Student: What is the target?

Tutor: It is FilI, a methanogenesis regulatory histidine kinase from Methanothrix harundinacea. The site in question combines a strand, nearby loops and parts of two helices.

Student: The target sequence, possibly a single domain of it, is: RDRLLSASAAASYSLLVNYDIDQIIIDVLQLLGEAVEADRAYIFENQTVDGEVLMSQRYEWTKGEVEPQINNPVLQSLPYHPDSSTFYEIISRGRPYVGLVKDLPESERAYLAPQGIVSILIVPIFVEDRLWGFIGFDDCHRERFWSNGEISVLQVAAGSIGGAFIR

The starting binder is this nanobody: DVQLVESGGGLVQPGGSLRLSCAASGFTFSRYFMGWFRQAPGKEREFIGAISDSGGRTYYADSEKGRFTISRDNSKNTLYLQMNSLRPEDTAVYYCAASKFWSDFHEYDYWGQGTLVTVSS

Predicted starting complex, target first:
Amino acid sequence: RDRLLSASAAASYSLLVNYDIDQIIIDVLQLLGEAVEADRAYIFENQTVDGEVLMSQRYEWTKGEVEPQINNPVLQSLPYHPDSSTFYEIISRGRPYVGLVKDLPESERAYLAPQGIVSILIVPIFVEDRLWGFIGFDDCHRERFWSNGEISVLQVAAGSIGGAFIR
Amino acid sequence: DVQLVESGGGLVQPGGSLRLSCAASGFTFSRYFMGWFRQAPGKEREFIGAISDSGGRTYYADSEKGRFTISRDNSKNTLYLQMNSLRPEDTAVYYCAASKFWSDFHEYDYWGQGTLVTVSS
């Protein structure tokens, strides 16, 4: 817990003082991912095309030998499927999304299960009161319980990331 | 209609034990993660722990890990909390709750009315 608080503080400071946003974001993902002991940490950005919101992976950190997904074309311009999933509804209201992949709707399992994800945590990123995208964390090994303490700290970190993207 | 009904509360001496039960109806019990919470007078509601939908995994929030054990029987739609070595500070109303999330962050979908546990000489 204290380790995650320290990592979140370091991430927020790094986002304020550094100029290379792409490298800073990757370093932040590593700091946060290591602190929560995740297998992957990543950032997706939303785009609106003809009134439909699509998500695309932009950044990723992986632990050790975990297979990266940064070049997976399935994770580019991916729809949220709001008619069959509550994912968009939850995160667009500013709430984290937590799930065991085995229990998620097929529209989500179709792209999450092939990545080897067992448990997933998603924290939304808002820029100027709009859902810009999200930061996500995967556990590829366990049905991981995500505690309120962890999620609350990561929500603060997501706010700092949103602040950095304004610039 | 969904119901969660706690039972087994009461007055117990310090050092004693109690087993709380939570009877569930009106939803598919085996598809929900279950949690126990408590609220002492004048305090915020406190998460005690949770058990997975199958019962194969448990999570405990704090130092009570050694004294409290959560279990479930999906064939009886019942959740249990075994409390041992009870102390006066364990005096609270105990609630069971059901969630679709394996986390204590989101508000749980269904809540019981609570059962009072009093630990006093």

How do we compare its variants?

Tutor: Each step makes one swap in the template, meaning the best design so far. All structures and outcomes here come from computation, so "better" and "worse" reflect predictions, not measured affinities. Numbering runs sequentially along each chain and follows no antibody scheme.

Student: Take D104Y in the binder's CDR3. What does the aspartate touch?

Tutor: It rests against target F145, S147 and N148, and hydrogen-bonds to the N148 backbone. The tyrosine variant is predicted to bind worse, so the start remains the template. No reliable placement emerges, leaving the cause uncertain, though a large ring may not fit where the short acid sits.

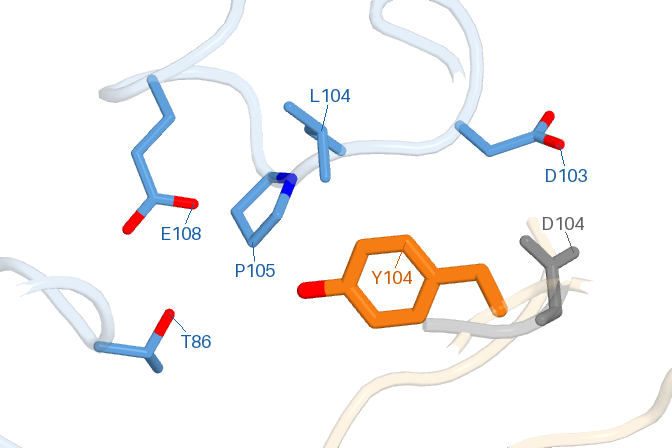
D104Y is overlaid on the template near target T86, D103 and E108, with the old side chain gray, the new one orange and target residues blue. Here and below, any dashes link polar atoms that lie close in one sampled model; the description keeps to bonds found in a majority of the models.

Student: In CDR2, R57 lies against target E143. What about R57Y?

Tutor: That is predicted to bind worse, and we keep the template. Its position on the target is too uncertain for contacts to explain why.

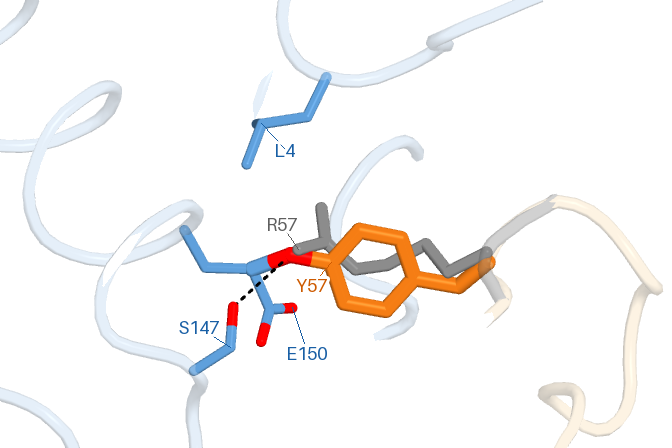
R57Y is shown with target L4, S147 and E150, the template superimposed.

Student: And R57S, replacing that same arginine beside target E143?

Tutor: This one is predicted to bind far better and becomes the template. Serine hydrogen-bonds to E143, while binder S103 loses its contact with target V98. Arginine might seem the natural partner for glutamate, but both swaps together suggest that a small polar group fits here more easily than a bulky one.

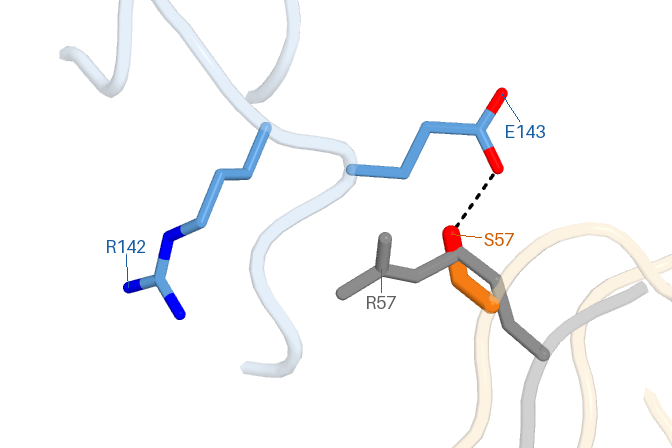
R57S appears beside target R142 and E143.

Student: F105 in CDR3 contacts target P96, N148, I151 and Q155. How does F105L fare?

Tutor: It is predicted to bind far worse, so phenylalanine stays. Leucine still touches P96 and I151 but misses N148 and Q155. Elsewhere, binder R31 gains a salt bridge to target D103, binder S103 meets target V98 again, and binder D53 approaches the like charge of target E143. Leucine probably lacks the breadth to cover this patch of loop and helix.

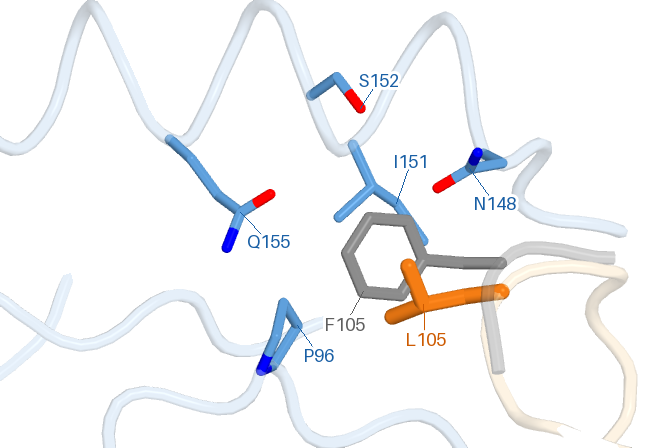
F105L is drawn among target P96, N148, I151 and Q155.

Student: S103 in CDR3 hydrogen-bonds to the backbone of target W146. What does S103T do?

Tutor: The variant is predicted to bind slightly better, and it is our new template. Threonine keeps that bond and touches target V98, although binder F101 loses its own V98 contact. The added methyl group plausibly fills a little space, with the trade limiting the gain.

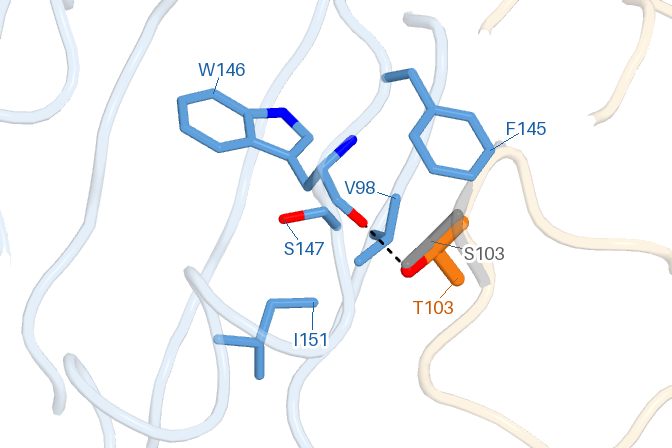
S103T is shown with target V98, F145 and W146.

Student: W102, also in CDR3, leans on target L100 and F145 and hydrogen-bonds to the E143 backbone. What happens with W102Y?

Tutor: It is predicted to bind worse, though with some doubt, and the template stands. Tyrosine touches target R144 and F145, and its backbone bonds to that of W146, but the L100 and E143 contacts go. Binder S57 also loses its bond to target E143, and binder D104 its contact with target S147. Tryptophan's double ring may span this surface better.

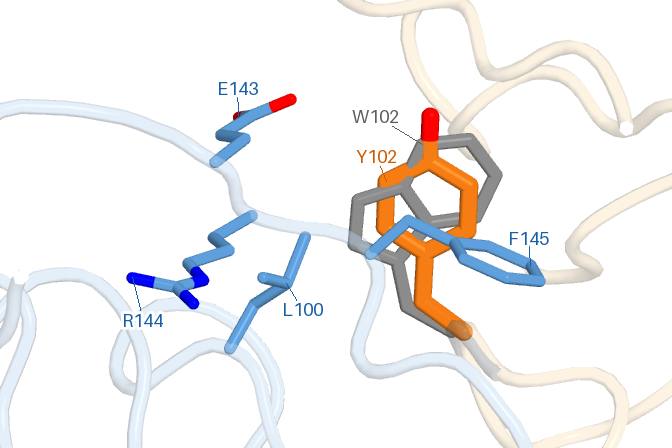
W102Y appears with target L100, E143, R144 and F145.

Student: H106 in CDR3 touches target R95 and P96, hydrogen-bonding to R95 and the P96 backbone. How about H106Y?

Tutor: With tyrosine, the design is predicted to bind better, so the swap joins the template. It gives up R95 but bonds to the backbones of target P96 and V98 and lies against V98. Binder W102 gains contact with target R144, while the bond from binder S57 to target E143 drops out. The longer side chain likely reaches the strand more effectively.

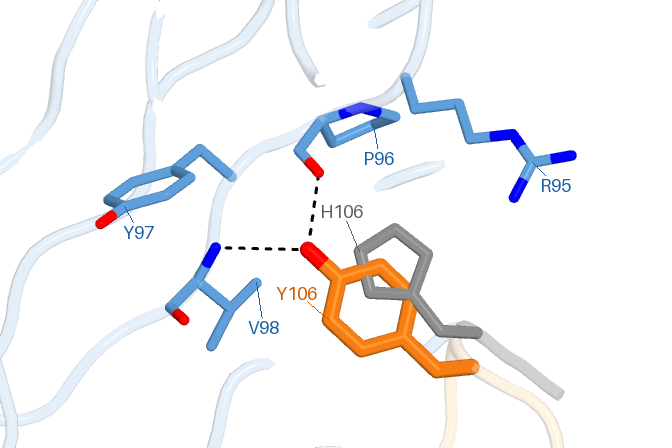
H106Y is drawn alongside target R95, P96, Y97 and V98.

Student: Over in CDR1, F33 sits against target L100. What comes of F33Y?

Tutor: It is predicted to bind far worse and is set aside. Tyrosine keeps L100 and adds a hydrogen bond to target D103. However, binder Y59 and D104 lose their packing against target S147 and N148 respectively, and binder Y106 loses its bond to target V98. Making room for the hydroxyl may shift the rest of the interface.

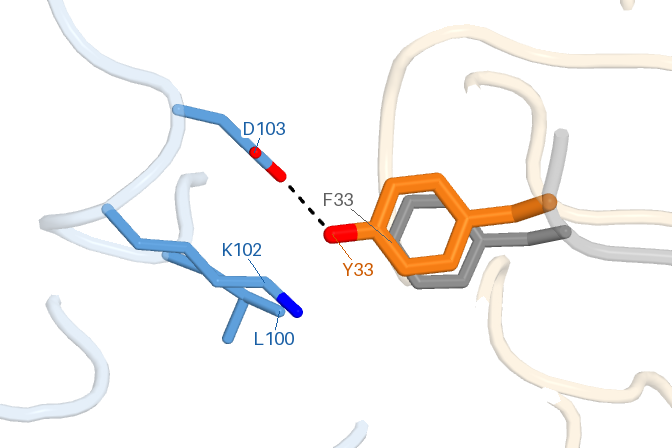
F33Y is shown near target L100, K102 and D103.

Student: Binder T103 touches target V98 and bonds to the W146 backbone. What is the result of T103F?

Tutor: The design is predicted to bind far worse, so threonine remains. There is no dependable model of this complex. Still, phenylalanine has no hydroxyl and is much larger than serine or threonine, so lost bonding and crowding are both plausible.

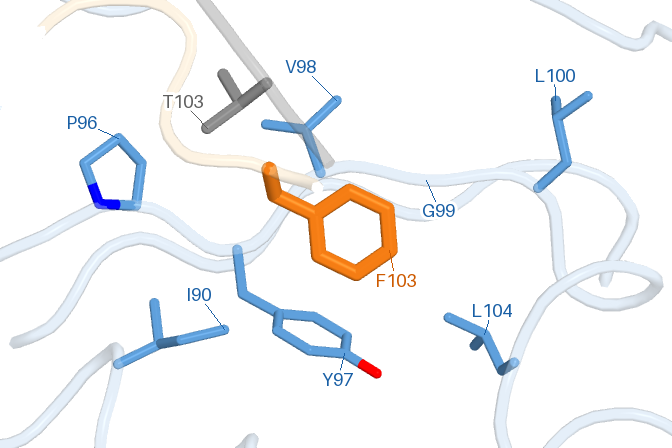
T103F appears with target P96, Y97, V98 and L100, the template superimposed.

Student: Back to binder F33 and its contact with target L100. What about F33H?

Tutor: This variant is predicted to bind better and takes over as the template. Histidine exchanges the L100 contact for a hydrogen bond to target D103. Binder S57 regains its bond to target E143, binder D53 is no longer near that acid, and binder W102 leaves target R144. Since tyrosine also bonds to D103, the bond alone cannot be the explanation. Perhaps the smaller ring makes it without displacing its neighbors.

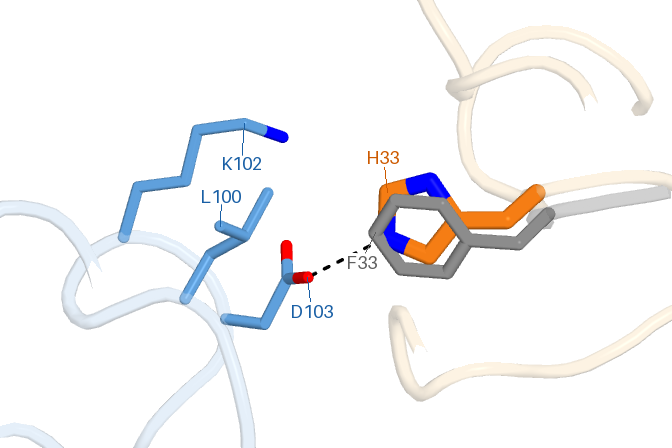
F33H is drawn with target L100, K102 and D103.

Student: S52 in CDR2 only grazes target E143. How does S52E turn out?

Tutor: It is predicted to bind far worse, leaving the template as it is. No trustworthy arrangement is available to inspect, but a longer, negative side chain could both crowd and repel E143.

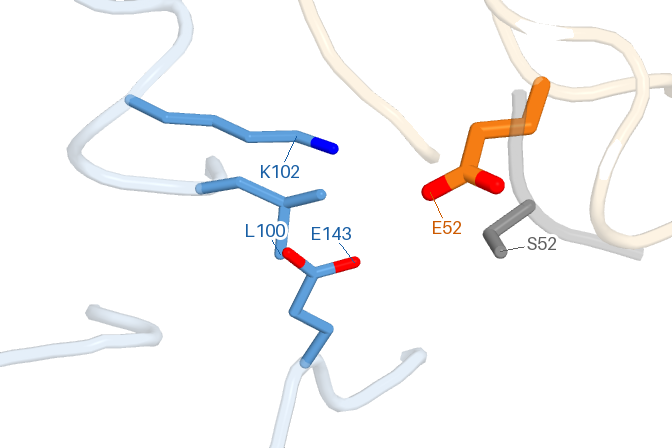
S52E is shown with target L100, K102 and E143.

Student: Binder F105 still covers target P96, N148, I151 and Q155. What does F105Q give?

Tutor: A design that is predicted to bind worse, so we retain the ring. Glutamine touches target P96, V98 and I151 but, like leucine, misses N148 and Q155. Binder W102 gains packing against target E143, while binder A50 loses it with target F145, and binder D104 with target S147 and N148. Both replacements point to a need for a broad aromatic face.

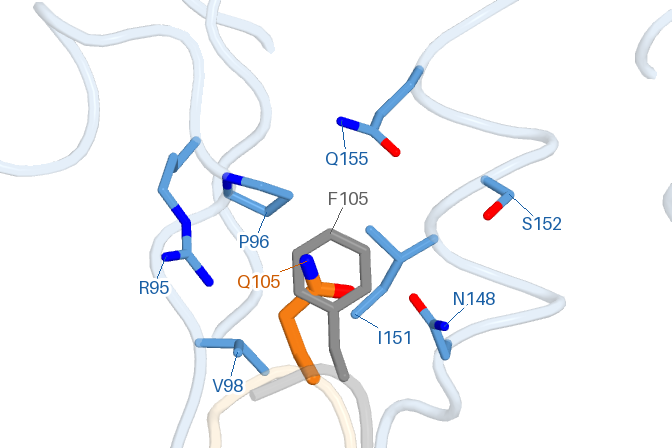
F105Q appears among target P96, V98, N148, I151 and Q155.

Student: What about D104Y in the current template? The aspartate still touches target F145, S147 and N148 and bonds to the N148 backbone.

Tutor: Here it is predicted to bind far worse and is not kept. The nanobody sits differently, with tyrosine against target G99, L100, D103 and F145, bonding to D103 and the L100 backbone. Those contacts belong to another arrangement, so they are not simple additions. The aspartate probably helps anchor CDR3 at the start of the target helix.

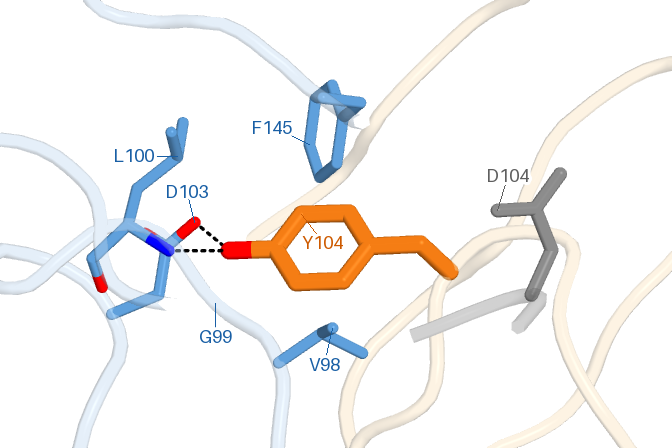
D104Y is shown with target G99, L100, D103 and F145, the template superimposed.

Student: And W102I, where the binder's tryptophan touches target L100 and F145 and bonds to the E143 backbone?

Tutor: That swap gives a design predicted to bind far worse, so tryptophan stays. The variant cannot be placed with confidence. Isoleucine offers neither a ring nor a side-chain hydrogen-bond donor, which may be why it seems less tolerated than tyrosine.

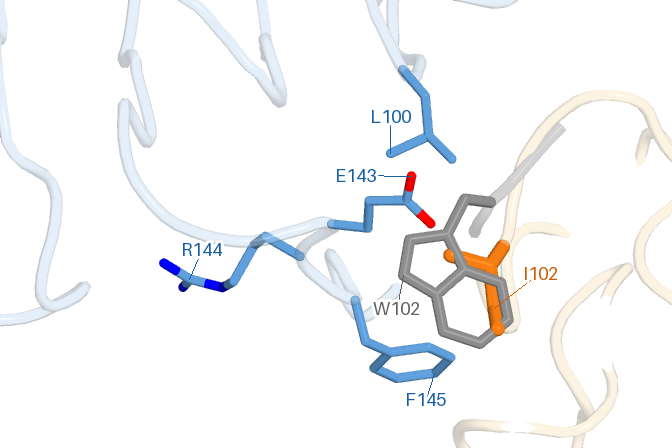
W102I is drawn beside target L100, E143, R144 and F145.

Student: Which design ranks highest overall?

Tutor: The one carrying F33H, R57S, S103T and H106Y. It is predicted to bind far better than the start, and its interface is modelled with confidence. Its sequence is: DVQLVESGGGLVQPGGSLRLSCAASGFTFSRYHMGWFRQAPGKEREFIGAISDSGGSTYYADSEKGRFTISRDNSKNTLYLQMNSLRPEDTAVYYCAASKFWTDFYEYDYWGQGTLVTVSS

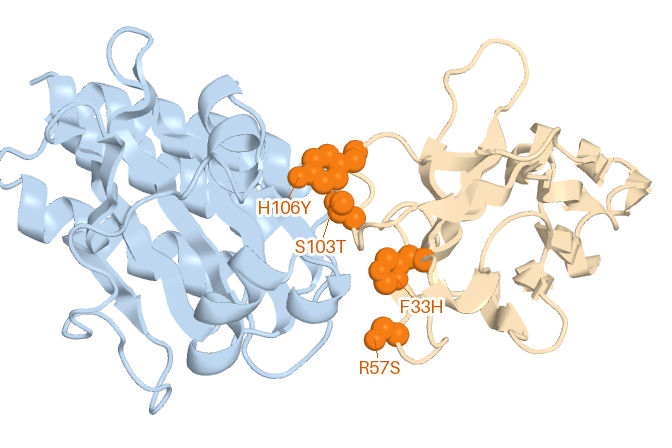
The whole final complex has the target in pale blue, the binder in pale orange and the side chains that differ from the start as orange spheres.

Student: So what does this target want from a binder?

Tutor: The predictions favor an interface centered on CDR3, with aromatic rings at W102 over target L100 and F145, at F105 across target P96 and the helix around I151, and at Y106 along target V98. Between them, they favor short polar side chains, T103 and D104, bonding to the target backbone at W146 and N148. Binder F47, A50 and Y59 also surround target F145, though no swap tests them.

Around that core, they favor modestly sized hydrogen-bonding partners for the target's acids: binder H33 for D103 and binder S57 for E143. They argue against bulky side chains at binder positions 57, 103 and 104, tyrosine at 33, glutamate at 52, and giving up the large rings at 102 and 105.